Engineer: The target is an NADPH-dependent FMN reductase-like domain-containing protein from Aureimonas.

Target sequence: MTARILVLPGTLEPGSPNRLLAFEIAKRLALTTAEVTVLDLEDYPLPVLDIETSDHELPPAALRLAERLLLQDALVLVAPEANGSLAPLPKNALDWAAHAARAVAPSPRSAVFRGLLVALASGLPGPDRSFAALDAWSPVFAALGADVLDEKAVPVMLSQAGEPVDPGADLDAFIAVLIDEVALRGRHQL

Starting binder: MDFEITLRRGERDGEEAVIIDVTFSEPPSAAEAAAARRVAEVGDDAVGFEEDRHALRQVVDREDQ

Analyst: All the structures and binding effects here come from computation, not measurement.

Engineer: The binder's Glu50, in the second helix, forms a salt bridge with the target's Arg19. Is E50W bad news for predicted binding?

Analyst: Yes, very bad news. Trp50 finds no lasting contact, the binder shifts, and its Ala46 leaves the target's Phe23. In this setting, the ring apparently fails to make up for the lost charge pair.

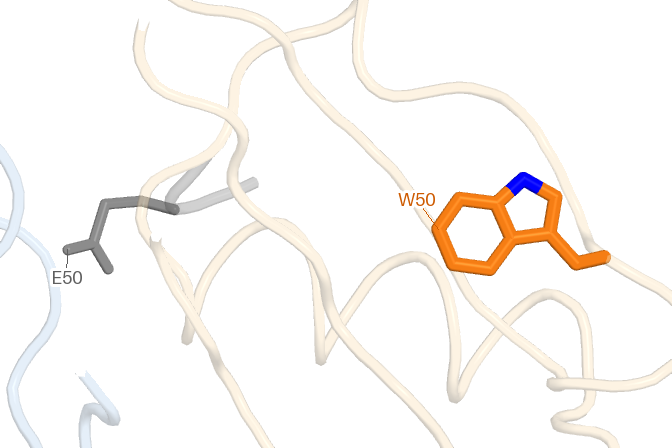
E50W, with no target residue near enough to draw; close-ups show the old side chain in gray, the new in orange and target residues in blue. Throughout, dashed lines are the polar contacts of just the one model drawn; the text follows the consensus of the predictions, so the two can differ.

Engineer: Ala46, on the same binder helix, rests against the target's Phe23. Is the A46F mutant predicted to bind less well than the incumbent?

Analyst: Yes, far less well. Phe46 has no stable partner, the binder moves, and its Phe49 also loses the target's Phe23. The space probably suits only a small side chain.

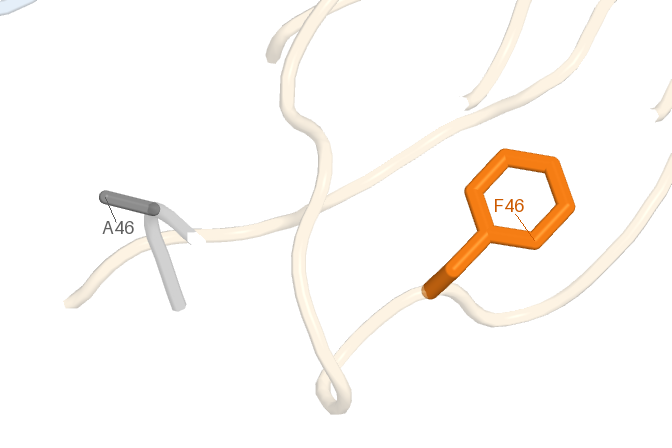
A46F, with no target residue near enough to draw.

Engineer: Arg8, in the binder's first strand, only grazes the target's Ala30 and Ala34. Choose a label for R8P: beneficial, detrimental or neutral.

Analyst: Strongly detrimental, by prediction. No reliable binding arrangement emerges. The neighboring binder residues hydrogen-bond to the target's backbone, and proline, with its constrained ring and missing amide hydrogen, likely distorts that strand.

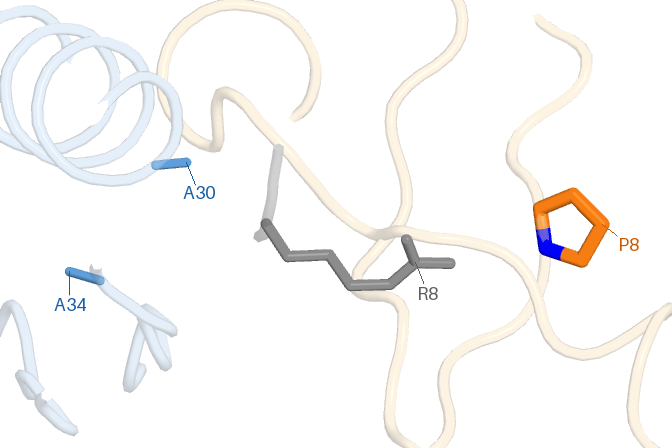
R8P beside the target's Ala30 and Ala34.

Engineer: Thr6, in that binder strand, lies against the target's Thr37. If we make T6F, do we lose affinity?

Analyst: Yes, predicted affinity falls sharply, and the binder's placement becomes uncertain. Threonine is compact and favors strands, while a phenyl ring may be too bulky where the two chains meet.

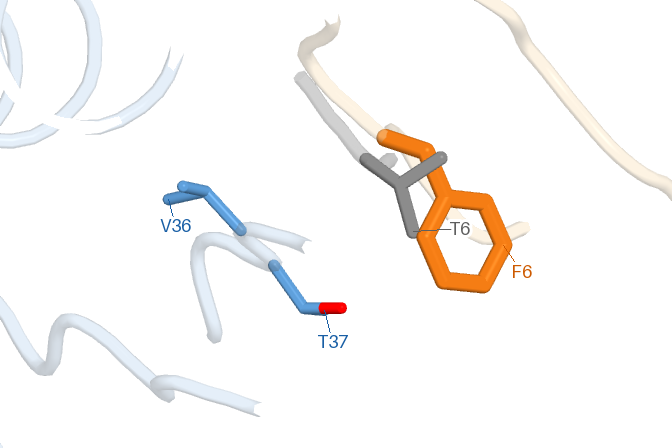
T6F with the target's Val36 and Thr37.

Engineer: The binder's Arg57, in the second helix, touches the target's Glu42 and forms a salt bridge with Asp43. Should we consider R57H a downgrade from the incumbent?

Analyst: Yes, a large predicted downgrade, with no dependable docking. Histidine is shorter and mostly uncharged, so it probably cannot serve this acidic patch as arginine does.

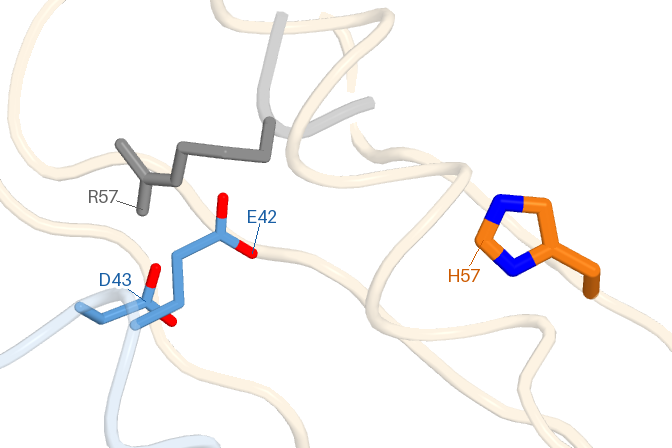
R57H near the target's Glu42 and Asp43.

Engineer: Glu16, in the binder's second strand, leans on the target's Leu31. Is E16Q bad news for binding?

Analyst: No, neither good nor bad in the prediction, so the incumbent stays. Gln16 touches the same leucine. The contact seems to use the carbon stretch both side chains share, making the charge dispensable.

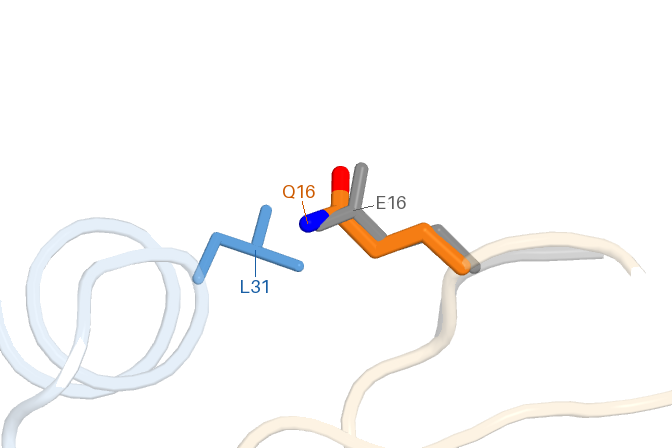
E16Q beside the target's Leu31.

Engineer: Ile5, in the binder's first strand, makes a backbone hydrogen bond with the target's Val38. Does the I5F mutant bind less well than the incumbent?

Analyst: Yes, it is predicted to bind much less well. The backbone bond survives and the binder's Phe49 reaches the target's Val38, but the binder's Glu4 loses its hydrogen bond to the target's Thr37. These contacts do not readily explain so large a drop.

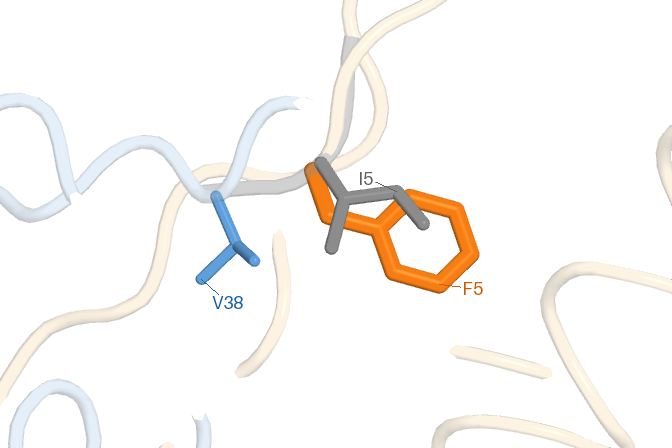
I5F with the target's Val38.

Engineer: Which label fits I5V, a smaller side chain at that same backbone link to the target's Val38: beneficial, detrimental or neutral?

Analyst: Detrimental, with a large predicted loss. The backbone bond again holds, but the binder shifts, and its Ala46 and Phe49 come off the target's Phe23. Since both larger and smaller residues fare poorly, isoleucine's particular shape may help position the helix against the strand.

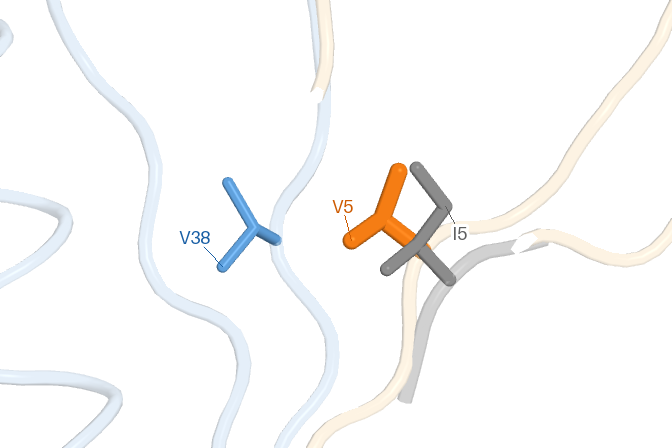
I5V with the target's Val38.

Engineer: Further along that strand, the binder's Arg9 touches the target's Leu31 and hydrogen-bonds to the backbone of Ala30 and Thr32. Does R9N cost us affinity?

Analyst: No, predicted affinity is about the same, and the incumbent stands. Asn9 keeps the Ala30 bond and the Leu31 contact, and bonds to Leu31's backbone in place of Thr32's. A neutral polar side chain appears sufficient.

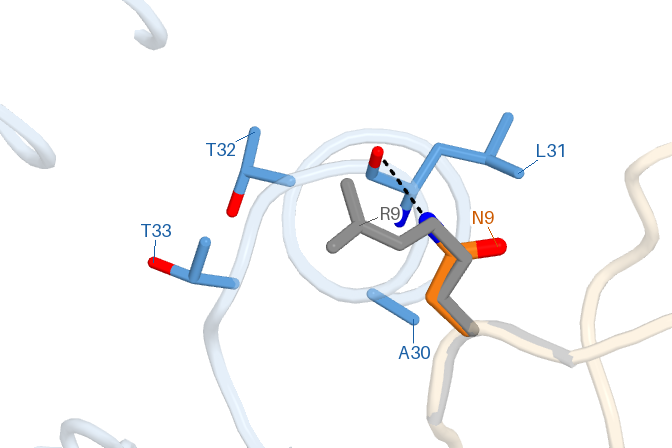
R9N among the target's Ala30, Leu31, Thr32 and Thr33.

Engineer: Back to the binder's Arg57, which meets the target's Glu42 and Asp43. Is R57P a downgrade?

Analyst: Yes, a severe one in the prediction, leaving no trustworthy placement. Like histidine, proline gives up the long, positive side chain, which is the likely shared cause. It may also disrupt the helix.

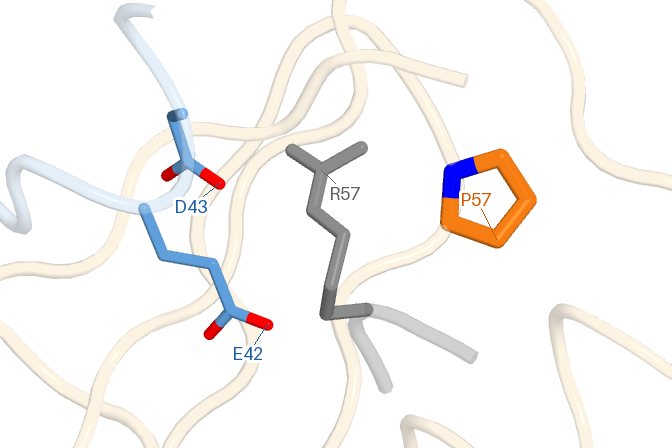
R57P near the target's Glu42 and Asp43.

Engineer: Asp45, in the binder loop before the second helix, just brushes the target's Phe23. Is D45L bad news for binding?

Analyst: Yes, the predicted damage is large, and no convincing complex forms. So faint a contact cannot explain it. Aspartate often caps the start of a helix, which leucine cannot do, so the cause may lie within the binder.

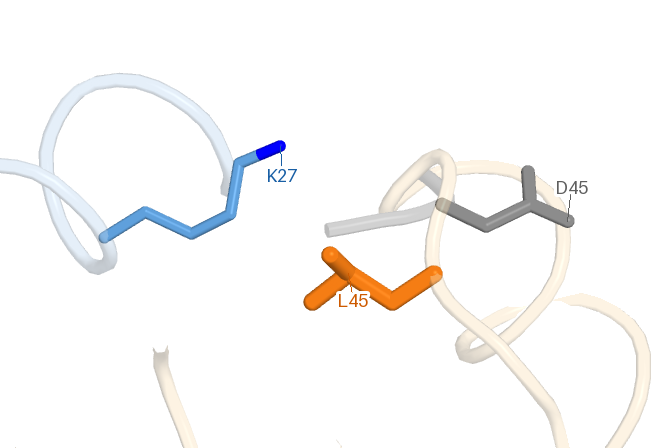
D45L with the target's Lys27.

Engineer: Glu4, in the binder's first strand, touches the target's Thr37 and Arg68, with a hydrogen bond to the former and a salt bridge to the latter. Does the E4D mutant bind less well than the incumbent?

Analyst: No, it is predicted to bind better, and becomes the incumbent. Asp4 keeps only the salt bridge, while the binder's His54 gains a hydrogen bond to the target's Glu42. The shorter acid may let the binder settle more favorably, though that is an inference.

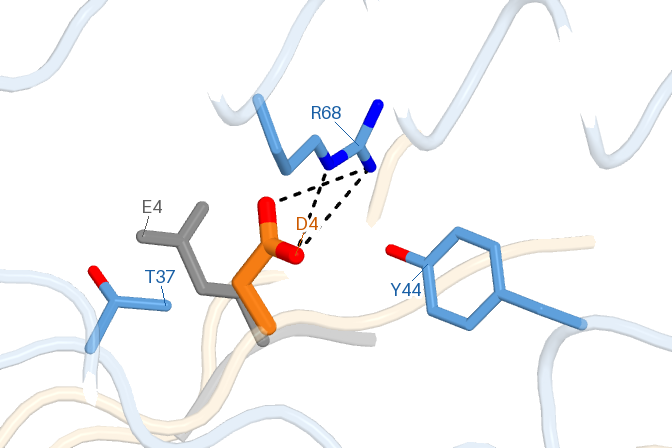
E4D with the target's Thr37, Tyr44 and Arg68.

Engineer: With Asp4 in place, the binder's Glu50 still pairs with the target's Arg19. How would you label E50W now: beneficial, detrimental or neutral?

Analyst: Beneficial, according to the prediction, so this mutant takes over with both changes. Trp50 nestles against the target's Pro9, Pro14, Arg19, Val38 and Asp40, and hydrogen-bonds to Arg19's backbone. The binder's Ala46 adds contact with the target's Leu20, although its Arg53 loses a salt bridge to the target's Glu42.

The earlier E50W mutant differs only at binder position 4. The broad ring seems to repay the lost charge only when it seats in this partly nonpolar patch, which Asp4 may allow.

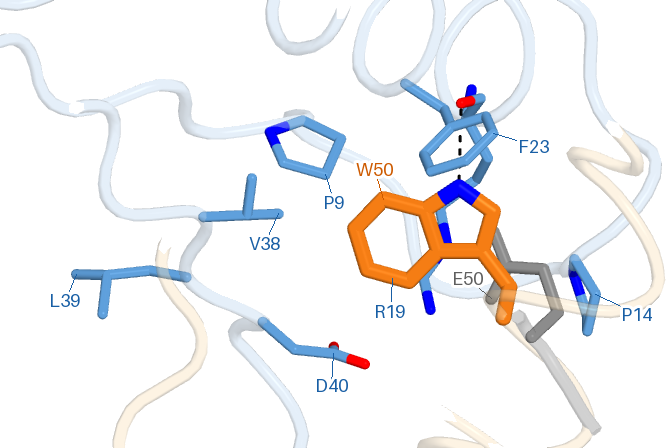
E50W among the target's Pro9, Pro14, Arg19, Phe23, Val38, Leu39 and Asp40.

Engineer: Val47, in the binder's second helix, lightly touches the target's Pro14, Gly15 and Leu20. If we make V47I, do we lose affinity?

Analyst: Yes, computed affinity drops steeply, and the binder has no well-defined position. The extra carbon might crowd the target's loop, but such light contacts leave the reason unclear.

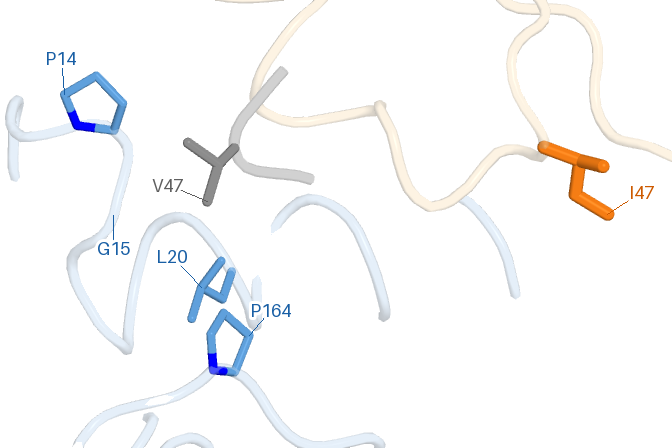
V47I near the target's Pro14, Gly15, Leu20 and Pro164.

Engineer: Arg53, on that binder helix, forms salt bridges with the target's Asp40 and Asp43. Would R53D be a downgrade from the incumbent?

Analyst: Yes, a major predicted downgrade. Asp53 holds no consistent contact, the binder shifts, and its Ile20 comes away from the target's Phe23. An acid facing other acids probably turns attraction into repulsion.

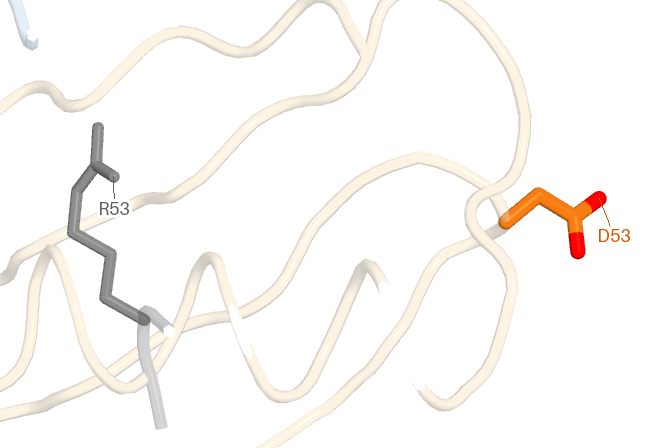
R53D, with no target residue near enough to draw.

Engineer: Which design comes out best overall?

Analyst: The one carrying E4D and E50W. It is predicted to bind better than the start, with a confidently modelled interface.

Final binder: MDFDITLRRGERDGEEAVIIDVTFSEPPSAAEAAAARRVAEVGDDAVGFWEDRHALRQVVDREDQ

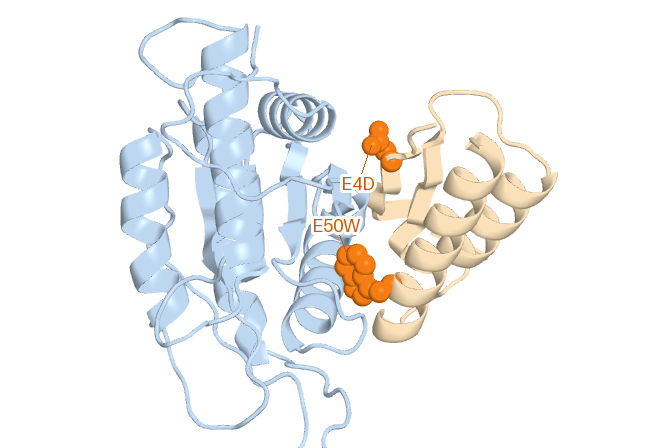
The final complex, with the target in pale blue, the binder in pale orange and the changed side chains as orange spheres.

Engineer: What does this target want from a binder?

Analyst: The predictions favor a strand whose backbone, at binder positions 5, 7 and 9, pairs with the target's Val38, Val36 and Ala30. Along it they favor isoleucine at 5, a compact threonine at 6, and a short acid at 4 facing the target's Arg68. Binder positions 9 and 16 tolerate neutral amides.

They also favor nonpolar cover for the target's Phe23, supplied by the binder's Ile20, Phe49 and small Ala46. Tryptophan at binder position 50 suits the patch around the target's Pro14 and Val38, but only with Asp4 among these mutants. The long, positive Arg53 and Arg57 of the binder match the target's acidic Asp40, Glu42 and Asp43.

The predictions argue against proline at binder positions 8 and 57, added bulk at 6, 46 and 47, resizing Ile5, putting leucine at 45, and removing positive charge opposite the acidic patch.